Minibinder design against an organic solvent tolerance-like protein

The target is the organic solvent tolerance-like N-terminal domain-containing protein from Halobacteriovoraceae.

Target sequence: MKKKILVPLFMSLLPFTSLMASEATILKVSKTINSKNVLHYKVEYDERTCEIRSDVFADWKMGEEDGRWKPLSESAGFIEKPLRPHSSILSGSEVIFVTESMNEFASKKIIDHEQVTVRAERDESGNCSLTNEIIIKGRRFNVTQLHSKVTIFGSVKWVEVYAEDESGKQVKMKF

Starting binder sequence: FQYANALEAIAGAPSPQERIRLVRAALRFIKQYARDLRAEIRAKGGNDPDLLDTLRMTEDAIGHMYSLLGEAEREAS

Predicted structure:
């Protein structure tokens, strides 16, 4: 009869940091006015499972306040409203969102569709990667930043798009 | 920020105190925009007709906001 070997319970003395979720910036937005401040659209995700755990939310990175974070919700309502993300969780790996500003870019044919898809996937190194999908002229991009010149009266003068294409090549486009 | 959205919010304010707060927030933004616009106009030689027209409209918007502020302050007193 085989004797069972007692296996000590040392197999998973994981560090018990209470960090339940990480944040990832999935899109940056900036404008020529107040160009020191950059809006970050973010999700929370679980690094261990690579699952998205929140709707899309937004924080300002304040350039003149020593790079402090400021929630978009603290902006005056008329500043916040066009930037407010309206999001839906589709699965643990996929969230979608729109903003009034993205709808305006779509109506001006700068991007093909107002809806932005966010996906969580493991890369080749096993790290959880959070990317977006924005379609521009029929092609898929992971857009890292939208930088625009607009007037306070709604006229869009130009948009610069900083992105990675499907092959991972960094590109800059101007519309 | 769009000026029309600020006007809508100001018109819908539930009290003169809230209206004052909203007008002051809009003024701070519009005045900063005007400063940046004047700097751009100077950097480009001062003669760009689109920028000059935008500045005129922005200055008109500032005047309008000061008028709304005065109305709200009188209503609050």
């Amino acid at each position: 009869m085989k004797k069972k070997i007692l296996v000590p319970l040392f197999m998973s003395l994981l560090p018990f940091t209470s960090l339940m979720a990480s944040e990832a910036t999935i899109l940056k937005v900036s404008k020529t006015i107040n160009s020191k401040n950059v809006l970050h659209y973010k999700v929370e995700y679980d690094e261990r499972t690579c699952e998205i755990r929140s709707d899309v939310f937004a924080d300002w990175k304040m350039g003149e306040e020593d790079g402090r974070w400021k929630p978009l919700s603290e902006s005056a309502g008329f500043i916040e409203k066009p930037l407010r993300p309206h999001s839906s969780i589709l699965s643990g790996s996929e969230v979608i969102f729109v903003t009034e500003s993205m709808n305006e870019f779509a109506s001006k044919k700068i991007i093909d569709h107002e809806q932005v898809t966010v996906r969580a996937e493991r890369d080749e190194s096993g790290n959880c990667s959070l990317t977006n999908e924005i379609i521009i002229k029929g092609r898929r991009f992971n857009v890292t930043q939208l930088h625009s010149k607009v007037t306070i009266f709604g006229s869009v003068k130009w948009v610069e798009v900083y992105a990675e294409d499907e092959s991972g090549k960094q590109v800059k486009m101007k519309f | 920020f769009q000026y029309a959205n600020a006007l809508e919010a100001i018109a819908g304010a539930p009290s003169p105190q809230e209206r004052i707060r909203l007008v002051r927030a809009a003024l701070r933004f519009i005045k900063q925009y005007a400063r940046d616009l004047r700097a751009e106009i100077r950097a480009k030689g001062g003669n760009d007709p689109d920028l000059l027209d935008t500045l005129r409209m922005t200055e008109d918007a500032i005047g309008h906001m000061y008028s709304l502020l005065g109305e709200a302050e009188r209503e609050a007193s």

All structures and outcomes here are computational predictions, untested in the laboratory.

The first trial, Ala6Glu + Leu22Gln, is expected to reduce affinity sharply relative to the starting binder, which remains the baseline. Binder Ala6 in helix 1 and Leu22 in helix 2 both lie against target Phe78, and the variant cannot be placed reliably on the target. Surrounding an aromatic ring with charged and polar groups probably spoils a hydrophobic contact, though either mutation could be responsible.

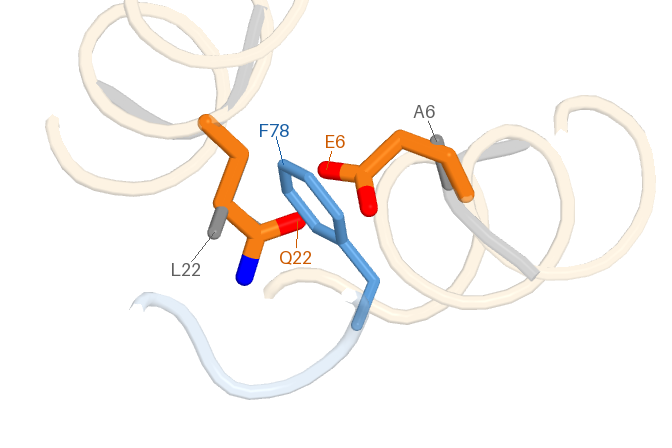
Ala6Glu + Leu22Gln overlaid on the earlier pose at target Phe78, with old side chains gray, new ones orange and target residues blue. Each close-up shows one of several predicted models, with close polar atoms joined by dashes; the text follows the consensus of the predictions, so the two can differ.

Ala9Trp + Met57Arg, the second trial, is expected to enhance affinity and becomes the baseline. In helix 1, Ala9 reaches only target Phe78, whereas tryptophan also covers Gly77 and Lys81. In helix 3, Arg57 keeps methionine's contact with target Phe153, while binder Thr54 loses target Thr151 and Ala61 loses Phe153. The broad indole ring is a plausible source of the gain, but the mutations are not tested separately.

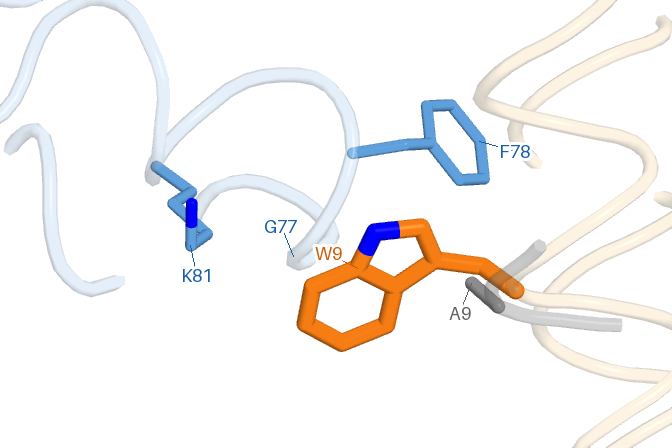
Ala9Trp with target Gly77, Phe78 and Lys81.

The third trial combines Gln2Asn + Trp9Ala + Tyr33Asp and is expected to reduce affinity greatly, so it is dropped. Back as alanine, position 9 only grazes target Phe78. In helix 2, Asp33 keeps tyrosine's contacts with target Ile33 and Ile152 but loses Thr151, and Asn2 in the N-terminal loop stays peripheral. Removing the indole and placing a charge beside two isoleucines could both contribute.

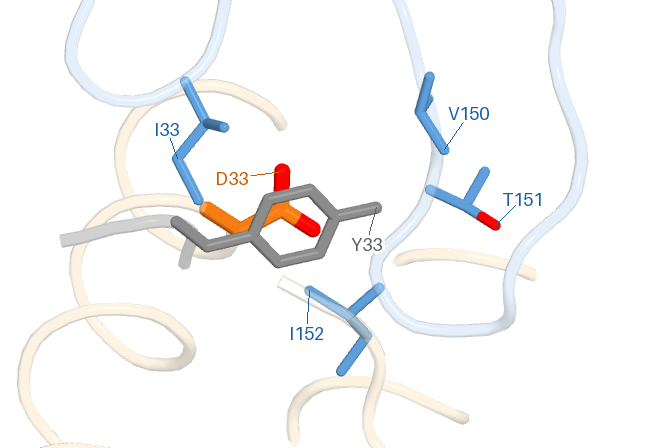
Tyr33Asp with target Ile33, Val150, Thr151 and Ile152.

With Tyr33Ala alone, the fourth trial leaves predicted affinity about the same, and the baseline keeps its tyrosine. Alanine retains target Ile33 but gives up Thr151 and Ile152. Other binder residues may compensate: Tyr3 settles against target Ile152, Phe29 against Asn34 and Thr54 against Thr151.

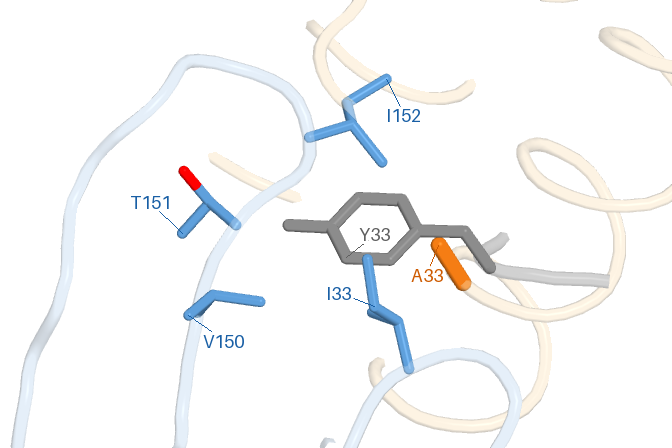
Tyr33Ala with target Ile33, Val150, Thr151 and Ile152.

In the fifth trial, Asp50Glu is expected to make little difference to affinity and is not kept. Asp50 in helix 3 has no consistent partner, while the longer glutamate forms a salt bridge with target Lys157. Such a pair may gain little because both charges are already well accommodated by water.

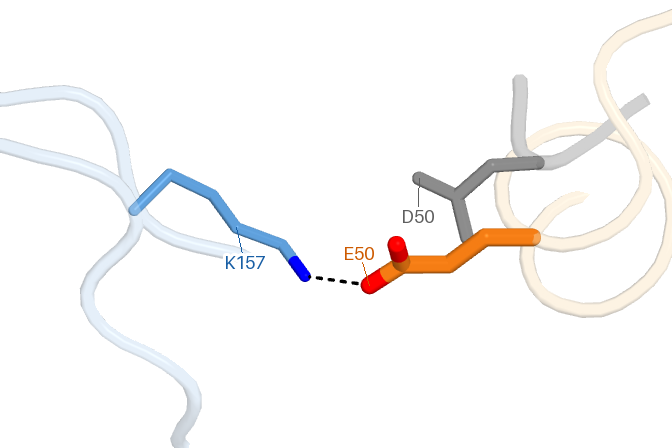
Asp50Glu with target Lys157.

Gln2Asn + Gln32Leu + Ser77Ala is expected to enhance affinity in the sixth trial, and all three mutations enter the baseline. Asn2 brushes target Ile152 and Gly154, as glutamine does, and now Phe153 too. Leu32 in helix 2 lightly meets target Asn34, where glutamine has no lasting contact, and the binder's C-terminal residue 77 stays off the interface. These faint contacts do not explain the gain. Leucine and alanine both favor helices, so an effect on the binder's own fold is possible.

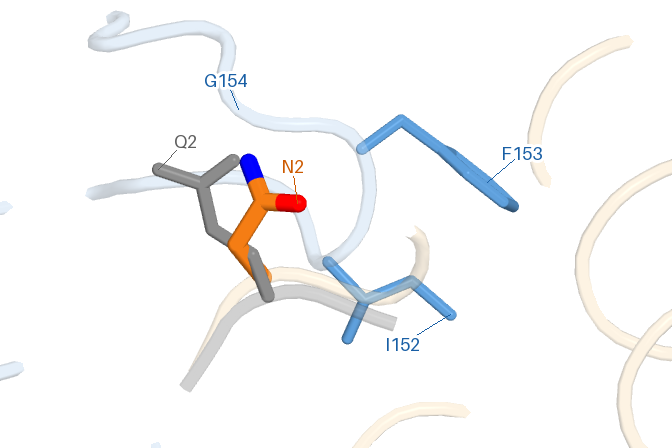
Gln2Asn with target Ile152, Phe153 and Gly154.

The seventh trial, Asn2Val, is expected to reduce affinity, so asparagine stays. Valine sits more firmly against target Gly154 but gives up the light contacts with Ile152 and Phe153. A branched hydrophobic side chain may suit this loop less well than a polar one, although the contacts alone do not settle it.

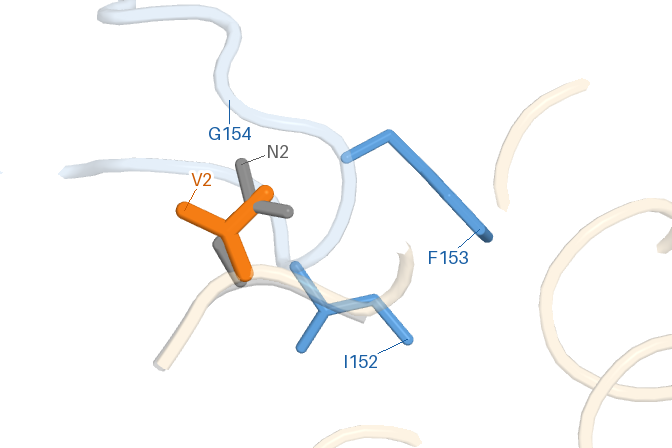
Asn2Val with target Ile152, Phe153 and Gly154.

Glu40Met, in the eighth trial, is expected to reduce affinity severely and is discarded. Binder Glu40 in helix 2 forms a salt bridge with target Lys149, and with methionine there is no dependable model of the complex. Methionine is similar in length but uncharged, which suggests that this charge pair helps position the binder. It may also offset binder Lys44, which lies close to the same target lysine.

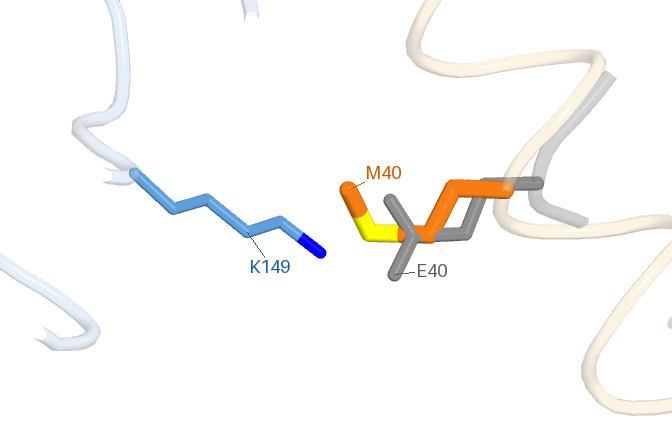
Glu40Met overlaid on the earlier pose, with target Lys149.

For the ninth trial, Ala6Gly + Thr58Arg is expected to reduce affinity substantially, and the baseline stands. Ala6 rests on target Phe78, and Thr58 in helix 3 skims Ile152 and Phe153, but the variant's placement is too uncertain to assign contacts. Glycine removes a methyl group and tends to loosen helices, while arginine brings bulk and charge to a hydrophobic patch. Either could account for the result.

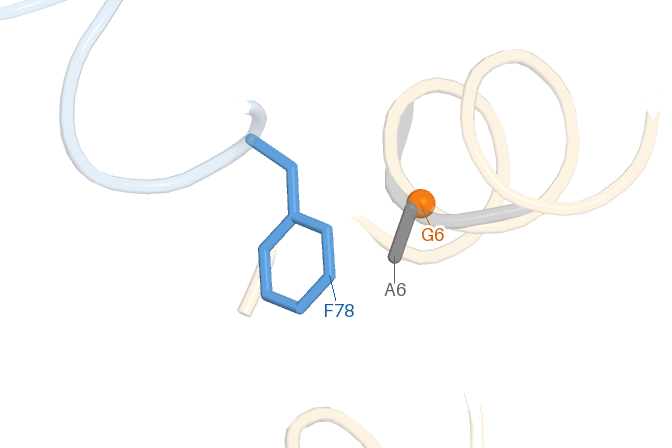
Ala6Gly overlaid on the earlier pose, with target Phe78.

The tenth trial, Ala26Val, is expected to reduce affinity by a wide margin, so Ala26 is retained. Both side chains contact target Phe78 from helix 2. With valine, however, binder Leu22 loses Phe78, Trp9 loses target Lys81 and Phe1 loses target Ile79. The likely reading is that alanine already fills the space, and two extra methyl groups push the surrounding contacts apart.

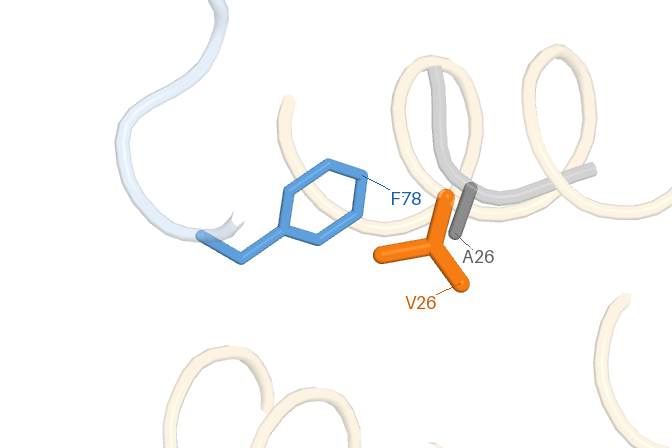
Ala26Val with target Phe78.

The eleventh trial applies Tyr33Ala to the current baseline, where it is expected to enhance affinity and is carried forward. Alanine again keeps only target Ile33, and binder Tyr3 again picks up Ile152. This time binder Asp36 also meets target Thr32 and hydrogen-bonds to it, and binder Lys44 no longer sits near target Lys149, although Phe29 loses target Ile79. The smaller side chain may let helix 2 settle more favorably. Since the fourth trial differs only at binder positions 2, 32 and 77, the benefit appears to depend on that background.

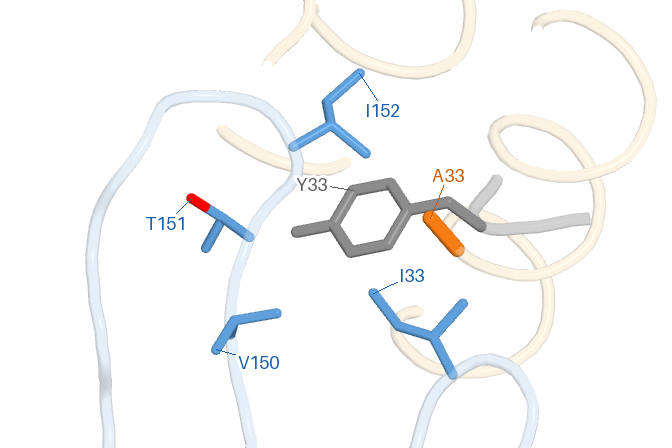
Tyr33Ala with target Ile33, Val150, Thr151 and Ile152.

Ala33Met, the twelfth trial, is expected to reduce affinity markedly and is not adopted. Methionine extends beyond target Ile33 to Thr151 and Ile152, as tyrosine does. Meanwhile binder Asp36 loses target Thr32, including the hydrogen bond, and Phe29 trades target Ile152 for Ile79. In this background, a large residue at binder position 33 seems to gain its contacts at its neighbors' expense.

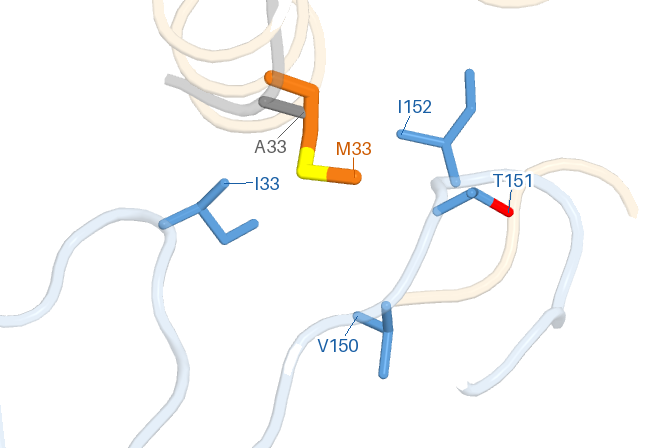
Ala33Met with target Ile33, Val150, Thr151 and Ile152.

In the thirteenth trial, Tyr3Ser + Leu22Ile is expected to reduce affinity heavily, leaving the baseline as it is. Tyr3 in helix 1 lies against target Ile152 and Phe153 and makes a backbone-to-backbone hydrogen bond with Ile152, while Leu22 contacts target Ala76 and Phe78. No trustworthy binding arrangement emerges for the variant. Serine could in principle keep the backbone bond but lacks the ring, and isoleucine branches closer to the backbone than leucine, so both sites may be disturbed.

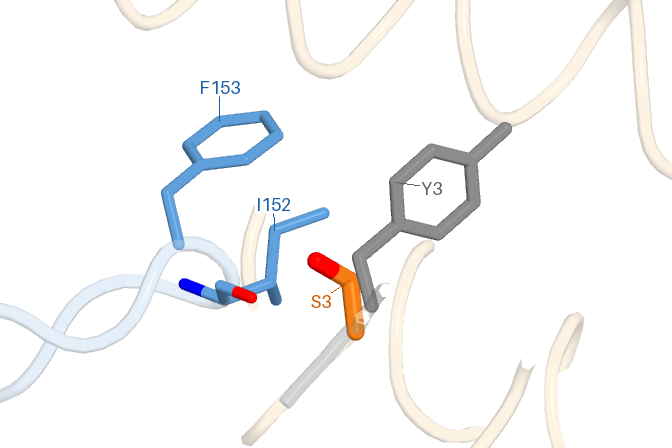
Tyr3Ser overlaid on the earlier pose, with target Ile152 and Phe153.

Asn5Tyr + Ala6Ile + Ala25Ile, the fourteenth trial, is expected to reduce affinity and is set aside. In helix 1, Asn5 only grazes target Phe78, whereas tyrosine lies against Phe78 and Pro82 and hydrogen-bonds to Glu100. Ile6 keeps Phe78, and Ile25 in helix 2 loses alanine's faint contact with it but still brushes Ala76. Binder Phe1 gains target Lys31, Ile33 and Val150, but Trp9 loses Gly77 and Lys81, and Leu22 loses Phe78. The added bulk probably shifts the binder, and the new contacts appear not to repay the losses.

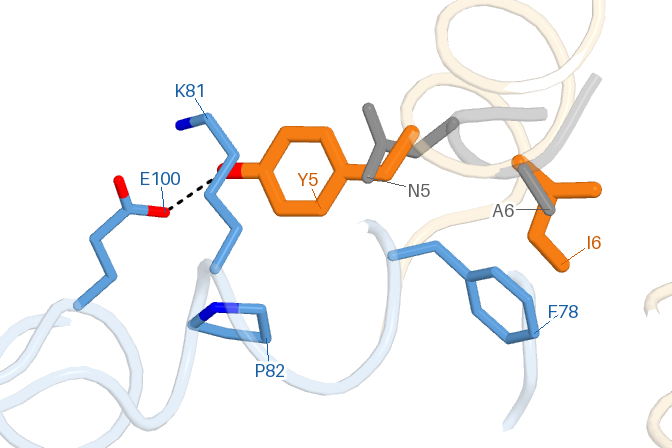
Asn5Tyr + Ala6Ile with target Phe78, Lys81, Pro82 and Glu100.

The fifteenth trial, Asn5Trp + Leu22Val + Leu32Val, is expected to reduce affinity strongly and is not carried forward. Trp5 reaches target Pro82, Val22 keeps Phe78 but loses Ala76, and Val32 only skims target Ile33 and Asn34, where leucine rests against Asn34. Binder Trp9 loses target Lys81, Asp36 loses Thr32, and Lys44 returns to the vicinity of Lys149. New contacts from binder Ala25 to target Phe78 and from Asp50 to Lys157 do not make up for this. Valine's shorter reach and weaker helix preference may contribute, but no single mutation can be blamed.

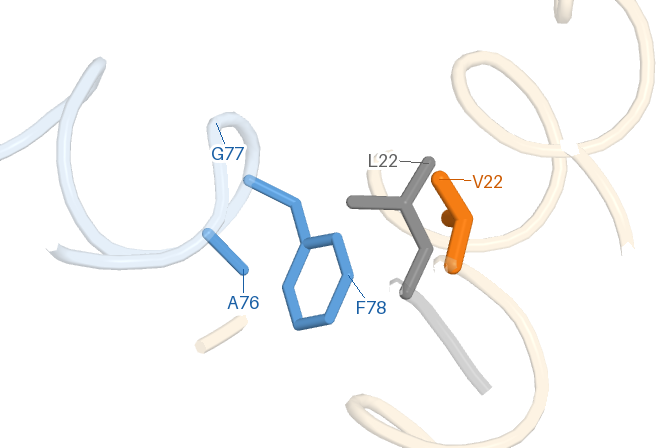
Leu22Val with target Ala76, Gly77 and Phe78.

The best design overall comes from the eleventh trial and carries Gln2Asn + Ala9Trp + Gln32Leu + Tyr33Ala + Met57Arg + Ser77Ala. Its interface is modelled with confidence, and it is expected to have much higher affinity than the starting binder.

Final binder sequence: FNYANALEWIAGAPSPQERIRLVRAALRFIKLAARDLRAEIRAKGGNDPDLLDTLRRTEDAIGHMYSLLGEAEREAA

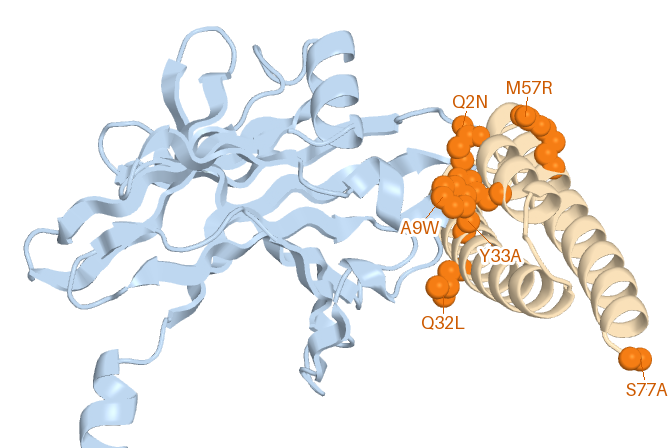
The final complex, with the target pale blue, the binder pale orange and side chains that differ from the start as orange spheres.

The predictions favor a binder that encloses target Phe78 with closely fitted hydrophobic side chains: Phe1, Leu22, small alanines at positions 6 and 26, and a broad Trp9 that also spans target Gly77 and Lys81. A second patch, formed by target Ile33, Ile152 and Phe153, takes the rings of binder Phe1, Tyr3 and Phe29 together with Ile30, Thr54 and Arg57, supported by the backbone hydrogen bond from Tyr3. In the final background, binder position 33 does best small and position 2 prefers asparagine to valine. Acidic residues suit target Lys149, which pairs with binder Glu40 and Asp36, and Asp36 also hydrogen-bonds to target Thr32.

The predictions argue against removing the charge at binder position 40 or enlarging Ala26 or Ala33. Less certainly, because these mutations are tested only in combination, they disfavor polar replacements for Ala6 and Leu22, shrinking Tyr3 or Trp9, and crowding the area around target Phe78. An added contact is most promising when it leaves the existing ones in place.